# Side-chain changes in a minibinder against a Methanococcoides DUF1801 protein

A lone tryptophan near the end of the target sequence marked one edge of the binding site, which extended across aromatic and aliphatic side chains to a patch rich in lysine and arginine. The target was a DUF1801 domain-containing protein from Methanococcoides, and the binder was a 65-residue design with two helices. Nothing was assayed; all structures and effects on binding were model predictions.

Target sequence: MEDEKQNIFNGLRFILSSYVPPLSVKIDESRRYDIYGTKPVQIGRTKKKDMFFAFIIIQKYHVGFYFSPIYTHKDRFDDATEELLHLLKGKSCFHIKRFNAAVFEDIRQLMDKGIKIYEEEGWV

Starting binder: NREEIERAVILKAMAIMEEFARKVNELYEKAEENDEEEDDEEEYEELVKQENEAFDELEEEAASQ

Backbone model:
């Protein structure tokens, strides 16, 4: 349902926005919200201005929550709940189909750990 | 060195994720202009497959080092 997807998106955007700062917003639209780290990274000759953190986007059958730390630092997320892991499709995208406070709290916990990871790496 | 290789792998993974995000966004912007829901789902599933293949190739390359 489009209304439920918009409610899910709005709830997730509210959560993600509480981590700005130290994250920064690259896209802020009614159906898409992208947040990034703020520090440049150089490894050898490769430079990157800022490191992707997460985005949310309303999709046809779900709201997608794409969360890069779940892949790049997967060993840091061994404590993720089975409920949350059932939503994970592929490497870094959670498919969220229902407005669910427990899932939102699980995502808040992902965000807390993700921001600590980015602080440890020097990406924020 | 080892840390530099691991950081390079992370940067490549970021590029894969950013490209996937761009393609998904373009797909659904197009879908809002058209009413072709079945084609959109096939295109999305193909994008997911391409992303998974890119990650598998990256992981194979990293494991060989």
């Amino acid at each position: 349902m489009e209304d439920e997807k918009q409610n899910i998106f709005n709830g997730l955007r509210f959560i993600l926005s509480s981590y700005v700062p130290p994250l920064s917003v690259k896209i802020d639209e009614s159906r898409r919200y992208d947040i990034y780290g703020t520090k440049p990274v150089q490894i050898g000759r490769t430079k990157k201005k800022d490191m992707f953190f997460a985005f949310i986007i309303i999709q046809k059958y779900h709201v997608g929550f794409y969360f890069s730390p779940i892949y790049t630092h997967k060993d840091r997320f061994d404590d993720a709940t089975e409920e949350l892991l059932h939503l994970l499709k592929g490497k870094s995208c959670f498919h969220i189909k229902r407005f669910n406070a427990a899932v939102f709290e699980d995502i808040r916990q992902l965000m807390d750990k993700g921001i600590k990871i980015y602080e440890e790496e020097g990406w924020v | 060195n080892r840390e530099e290789i691991e950081r390079a792998v992370i940067l490549k993974a970021m590029a894969i994720m950013e490209e996937f995000a761009r393609k998904v966004n373009e797909l659904y912007e197009k879908a809002e202009e058209n009413d072709e829901e079945e084609d959109d789902e096939e295109e999305y599933e193909e994008l997911v497959k391409q992303e998974n293949e890119a990650f598998d190739e990256l992981e194979e390359e990293a494991a060989s080092q």

Each step altered the template, meaning the best design up to that point.

## Step 1

The Met17→Phe, Asn25→Arg variant was predicted to bind about as tightly as the template, which was retained. On helix 1, Phe17 kept methionine's contacts with target Phe52 and Ser68 and added Tyr66 and Ser92. Binder Arg25 replaced a hydrogen bond to target Arg32 with a nearby like charge. Added packing and repulsion may have cancelled.

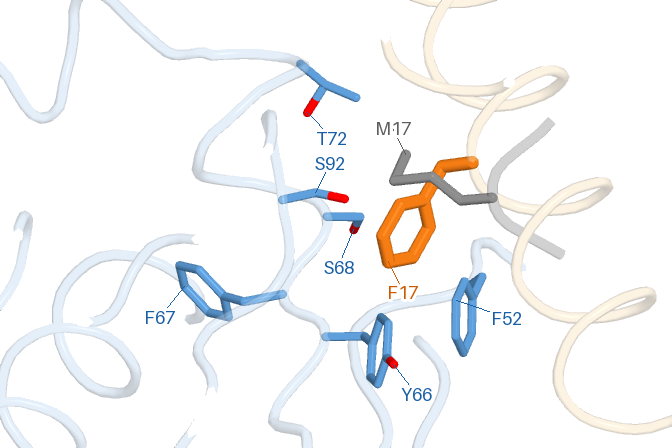
Met17→Phe near target Phe52, Tyr66 and Ser68, with the old side chain gray, the new one orange and target residues blue. These views use one predicted model apiece and draw its polar contacts as dashes; some don't hold up in repeat predictions, and the text doesn't count them.

## Step 2

Glu38→Asp with Glu41→Tyr was predicted to benefit binding, and both were carried forward. In the binder's loop, Glu38 had lacked a steady partner, whereas Asp38 formed salt bridges with target Lys5 and Arg31, despite lying near Glu2. Binder Tyr41, like the glutamate, rested against target Lys60 and Tyr61. A shorter acid and an aromatic ring may have fitted this basic patch better.

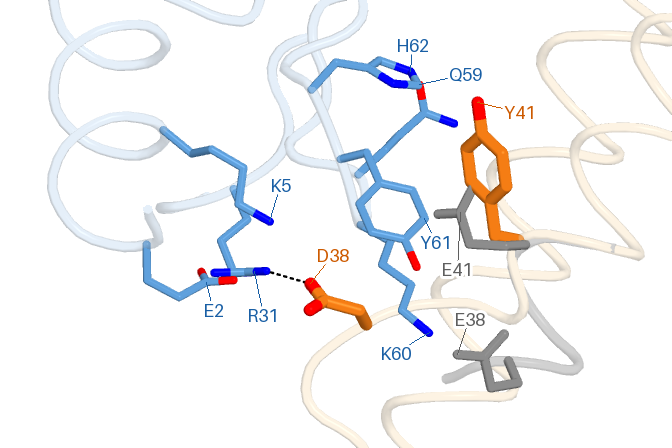
Glu38→Asp and Glu41→Tyr near target Lys5, Arg31, Lys60 and Tyr61, with the old binder laid onto the new pose.

## Step 3

For Glu6→Arg, Asn25→Tyr, Glu29→Lys and Asn52→Glu, the computed result was a gain, giving a new template. Binder Arg6 gained a salt bridge to target Glu121. Binder Tyr25 hydrogen-bonded to target Glu29 instead of Arg32 and lay against Arg32 and Ile57. Binder position 29 lost its salt bridge to target Arg32, and position 52 stayed peripheral. The new bonds to target acids plausibly outweighed that loss.

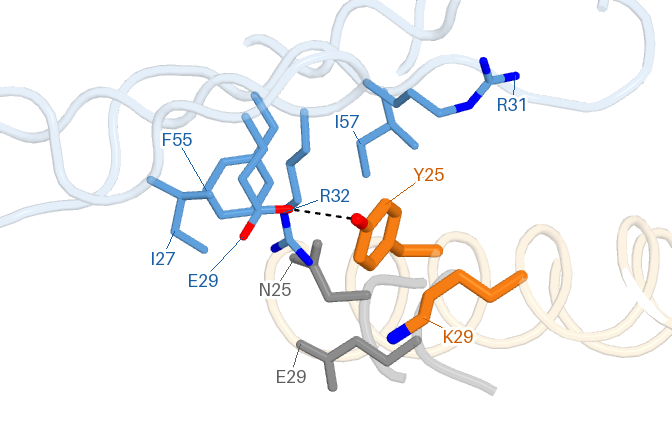
Binder Asn25→Tyr and Glu29→Lys near target Glu29, Arg32 and Ile57.

## Step 4

The Ile10→Asn, Ala21→Asn variant bound worse in the model and was dropped. Binder Ile10 had touched target Thr72 and Trp123, but asparagine reached only Thr72. Binder Asn21 kept alanine's neighbours, target Phe55 and Tyr66. Losing the tryptophan contact and placing an amide against aromatic rings were both plausible costs.

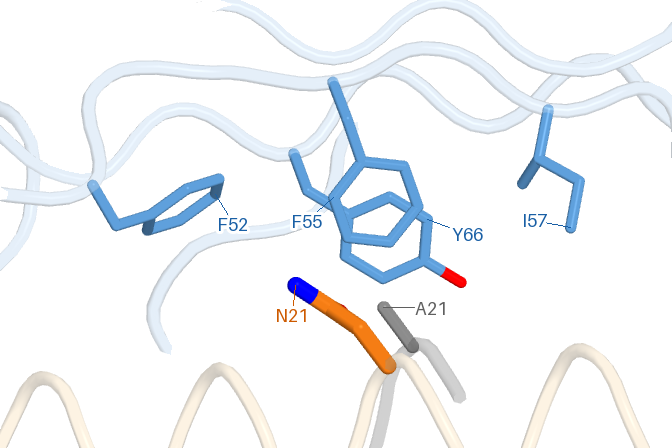
Ala21→Asn near target Phe55 and Tyr66.

## Step 5

Arg7→Asn, Glu37→Met and Phe55→Gln marked a large predicted regression and were discarded. Binder Asn7 still touched target Ile43 but lost arginine's salt bridge and backbone hydrogen bond to Glu121. On helix 2, Gln55 stayed against target Tyr71 and Lys91, trading an aromatic ring for a hydrogen bond to Tyr71. Position 37 remained marginal. The binder also shifted on the target, making the cause harder to assign.

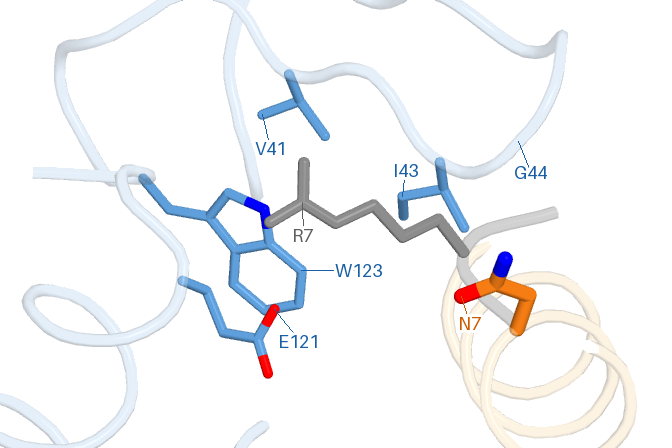
Arg7→Asn near target Ile43 and Glu121.

## Step 6

Relative to the template, Glu18→Ile, Phe20→Glu, Phe55→Tyr and Glu59→Ala seemed to strongly disfavor the modelled complex and were not kept. The variant could not be placed reliably, so its contacts were unknown. In the template, Glu18 and Glu59 had hydrogen-bonded to target Tyr36 and Tyr71, respectively, while binder Phe20 and Phe55 lay against target Tyr66 and Tyr71. Disturbing any of these could have contributed.

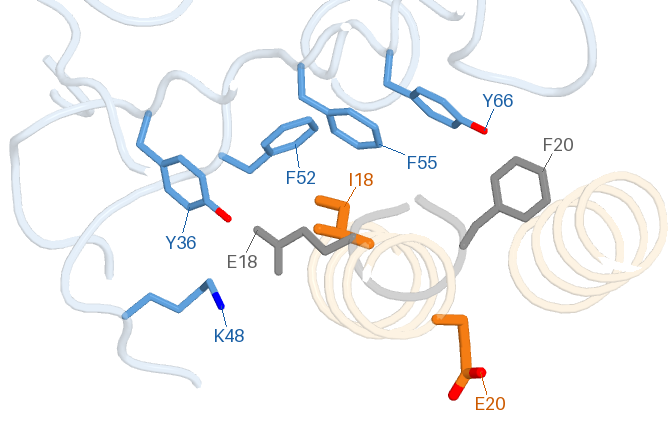
Glu18→Ile and Phe20→Glu, shown with target Tyr36, Phe52 and Tyr66.

## Step 7

The Phe20→Met, Glu37→Asp variant was expected to bind about as tightly as the template and was not adopted. Binder Met20 preserved the contact with target Tyr66, suggesting that another hydrophobic side chain could serve there. Binder Asp37 formed a salt bridge and a backbone hydrogen bond with target Lys60, which glutamate had only grazed, without net benefit.

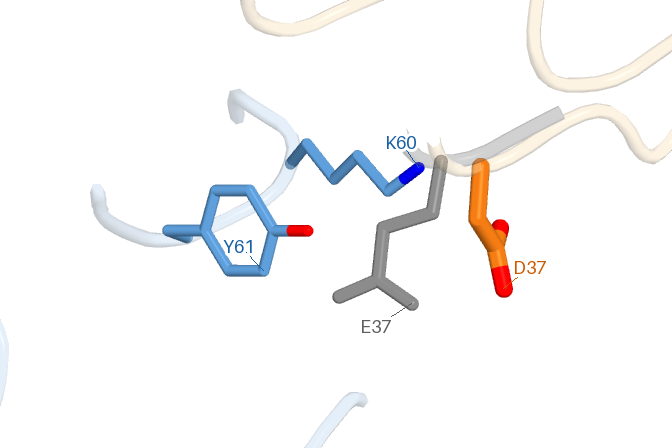
Glu37→Asp near target Lys60 and Tyr61.

## Step 8

Ala8→Ile, Ala21→Gly and Glu43→Lys were together computed to be beneficial and entered the template. As before, position 8 only brushed target Ile43 and position 43 had no steady partner. Binder Gly21 gave up alanine's packing against target Phe55 and Tyr66. These contacts did not explain the gain.

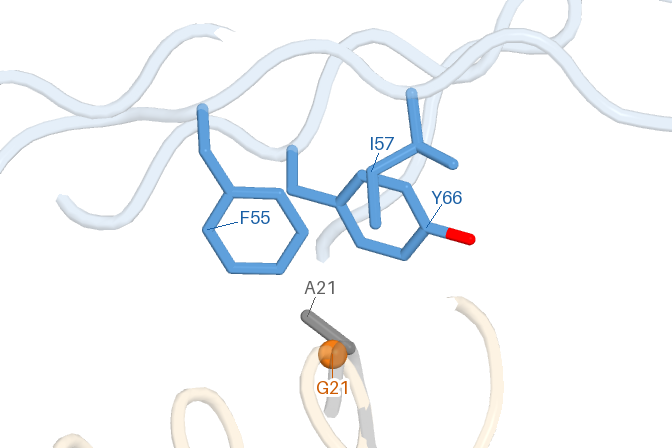
Ala21→Gly near target Phe55, Ile57 and Tyr66.

## Step 9

For Leu27→Ala with Lys30→Glu, the predicted result was parity, and the template stood. Neither helix 1 position engaged the target steadily before or after, which probably explained why a smaller side chain and a reversed charge were tolerated.

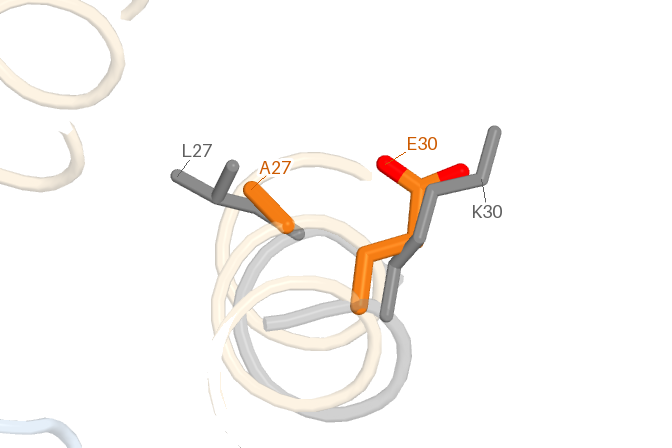
Leu27→Ala and Lys30→Glu, with no target residue close enough to draw.

## Step 10

The Glu4→Phe, Phe20→Lys, Tyr25→Leu variant was predicted to bind far worse and was dropped. Binder Leu25 lost tyrosine's hydrogen bond to target Glu29 and most of its packing against Arg32 and Ile57. Binder Lys20 hydrogen-bonded to target Tyr66, perhaps a poor substitute for hydrophobic contact. Binder Phe4 added target Ile43 to its neighbours, evidently without compensating.

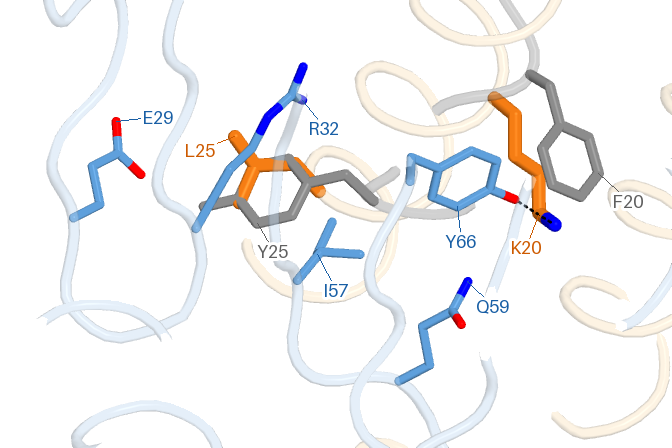
Tyr25→Leu and Phe20→Lys near target Glu29, Arg32 and Tyr66.

## Step 11

Ile10→Gln, Met14→Val and Asp38→Trp made no clear predicted difference and were not kept. Binder Gln10 retained target Trp123 and hydrogen-bonded to His73 and the Thr72 backbone, so polarity itself appeared acceptable here. The smaller Val14 kept target Met51 and Phe52 but lost Thr72 and Trp123. Binder Trp38 exchanged a salt bridge to target Lys60 for packing against Arg31.

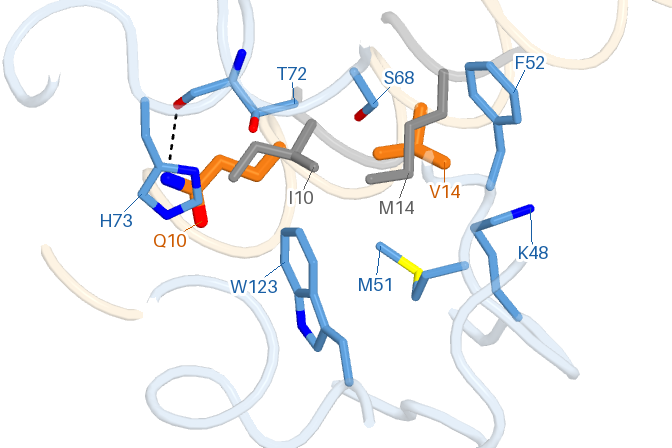
Met14→Val and Ile10→Gln near target Phe52, Thr72, His73 and Trp123.

## Step 12

Ile8→Val, Glu18→His, Phe20→Lys and Phe55→Met appeared in the model to strongly disfavor complex formation, leaving the template in place. No dependable binding geometry emerged. As in step 6, the changes replaced the binder's partners for target Tyr36, Tyr66 and Tyr71 at once, suggesting that they mattered collectively.

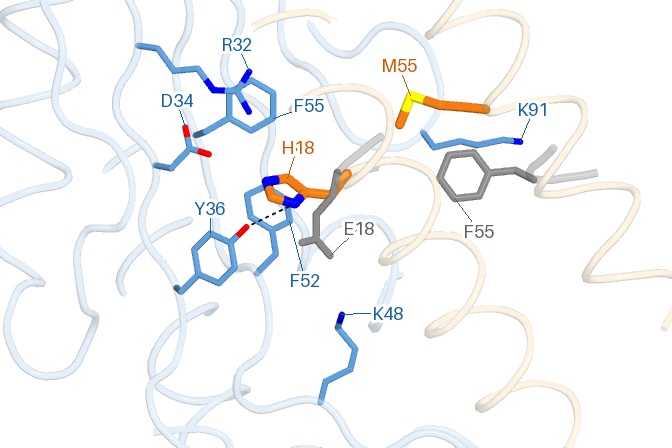
Binder Glu18→His and Phe55→Met, shown with target Tyr36, Phe52 and Lys91.

## Step 13

The Asp38→Trp, Glu51→Trp variant was predicted to bind less tightly and was discarded. Position 38 lost its salt bridge to target Lys60 and found no new partner. Position 51, previously just reaching target Ser92, now packed against Tyr66 and Cys93, while binder Tyr44 lost its packing with target His95. Because Trp38 had been tolerated in step 11, bulk at 51 was a possible cause, though the accompanying changes differed.

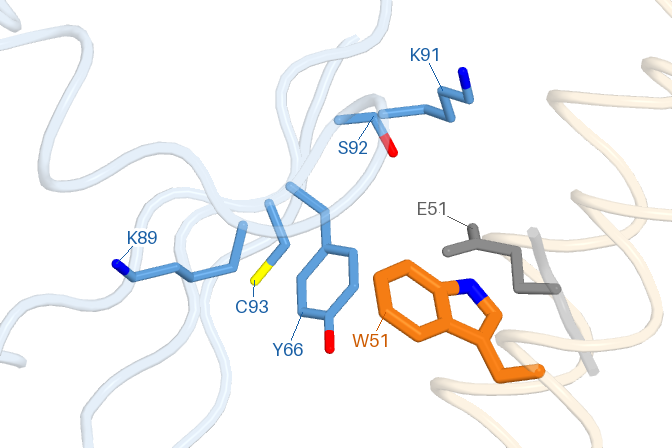
Glu51→Trp near target Tyr66, Ser92 and Cys93.

## Step 14

Arg7→Phe, Met17→Asn and Glu51→Tyr were computed to be highly detrimental and were rejected. Binder Phe7 nestled among target Val41, Ile43, Thr46 and Met51 but lost both bonds to Glu121. Binder Asn17 hydrogen-bonded to target Ser92 while losing methionine's contacts with Ser68 and Tyr71. Position 51 stayed marginal. The extra hydrophobic contact apparently could not offset these losses.

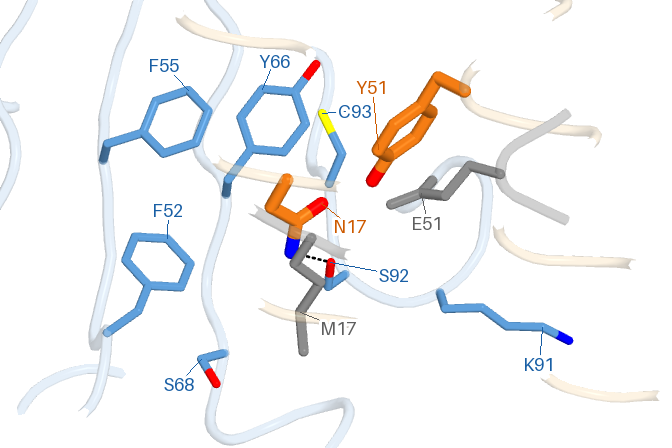
Met17→Asn and Glu51→Tyr near target Phe52, Tyr66, Ser68 and Ser92.

## Step 15

For Glu32→Tyr with Tyr44→Asn, modelled binding was on a par with the template, which was retained. Binder Asn44 lost tyrosine's contacts with target His62 and His95. Binder Tyr32 swapped a salt bridge to target Arg31 for packing against Glu2 and Arg31, and binder Tyr28 gained hydrogen bonds to target Glu2 and Lys5. Either these gains compensated or Tyr44 contributed little.

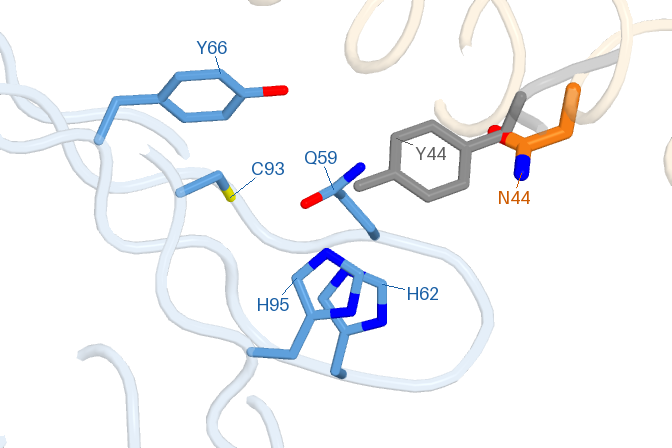
Tyr44→Asn near target His62, Tyr66 and His95.

## Step 16

The Leu11→Asn, Glu18→Ser, Glu32→Val, Asp56→Glu variant bound far worse in the prediction and was dropped. Binder Leu11 had sat among target Ile43, Thr46, Lys48 and Met51, whereas asparagine packed only against Ile43 and hydrogen-bonded to Lys48. Binder Ser18 scarcely reached target Tyr36, and binder Val32 lost the salt bridge to target Arg31. Position 56 remained unengaged, so weakened contact along helix 1 was the likelier cause.

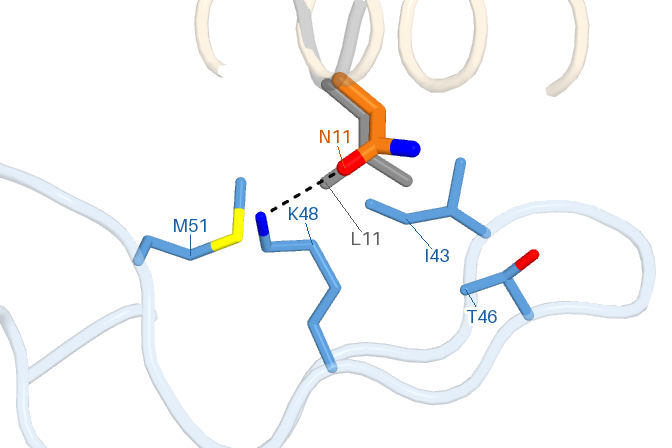
Leu11→Asn near target Ile43, Thr46, Lys48 and Met51.

## Step 17

Tyr28→Gln with Val48→Gln was a predicted improvement, and both were carried forward. Binder Tyr28 had leaned on target Gln59 and Lys60. Glutamine instead hydrogen-bonded to the backbone of target Arg31 and Ile58 and packed against Arg31 and Ile57. An amide, able to both donate and accept hydrogen bonds, plausibly suited this accessible backbone. Binder Gln48 only skimmed target Lys89 and His95, although neither change was tested alone.

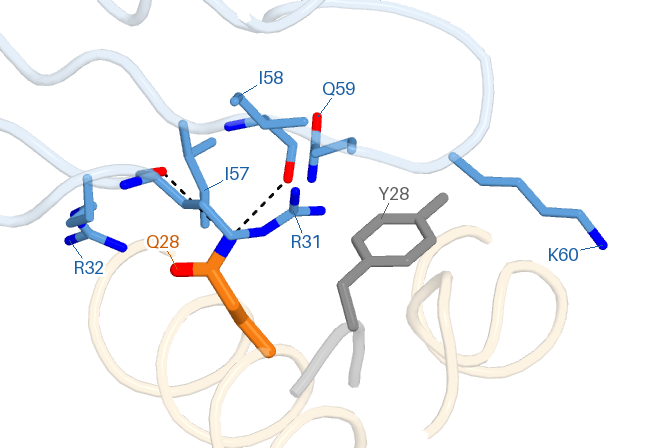
Tyr28→Gln near target Arg31, Ile57 and Ile58.

## Step 18

Relative to the template, Ile10→Thr, Arg22→Glu, Asp56→Glu and Glu59→Leu seemed to strongly disfavor the modelled complex and were not kept. Binder Leu59 lost glutamate's hydrogen bond to target Tyr71 and salt bridge to Lys91, perhaps the main cost. Binder Thr10 retained target Thr72 and Trp123, and positions 22 and 56 lost only glancing contacts. Hydrogen bonds from binder Arg7 and Glu18 also disappeared.

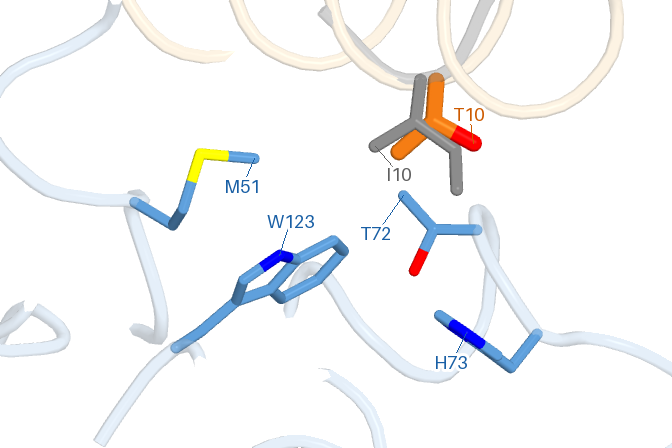
Ile10→Thr near target Thr72 and Trp123.

## What the predictions favored

The best design combined the changes from steps 2, 3, 8 and 17. It was predicted to bind far better than the starting binder, with a confidently modelled interface.

Final binder: NREEIRRIVILKAMAIMEEFGRKVYELQKKAEENDEEDDDYEKYEELQKQEEEAFDELEEEAASQ

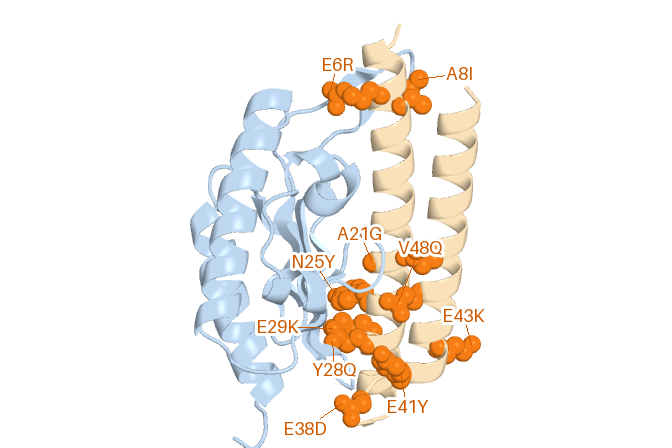
The final complex, with the target pale blue, the binder pale orange and side chains that differ from the start as orange spheres.

Because changes always came in groups, preferences at single positions remained inferences. On helix 1, the predictions favored hydrophobic Leu11 against target Ile43 and Met51, Met17 against target Phe52, and phenylalanine or methionine at 20 against target Tyr66. Binder Ile10 and Met14 extended this surface but tolerated joint replacement by glutamine and valine.

Around this core, the favored designs had specific polar partners: arginines at 6 and 7 for target Glu121, glutamate at 18 for target Tyr36 and Lys48, tyrosine at 25 for target Glu29, and glutamine at 28 for the target backbone. They kept position 21 small and set Asp38 and Tyr41 beside target Lys60. On helix 2, Phe55 and Glu59 together held target Tyr71 and Lys91.

The predictions argued against a charge at binder position 20, asparagine at 10, 11, 17 or 21, and replacement of binder Arg7, Glu18, Phe55 or Glu59. Every large predicted loss with an interpretable structure also broke at least one bond between binder position 7 and target Glu121, marking that pairing as one to preserve.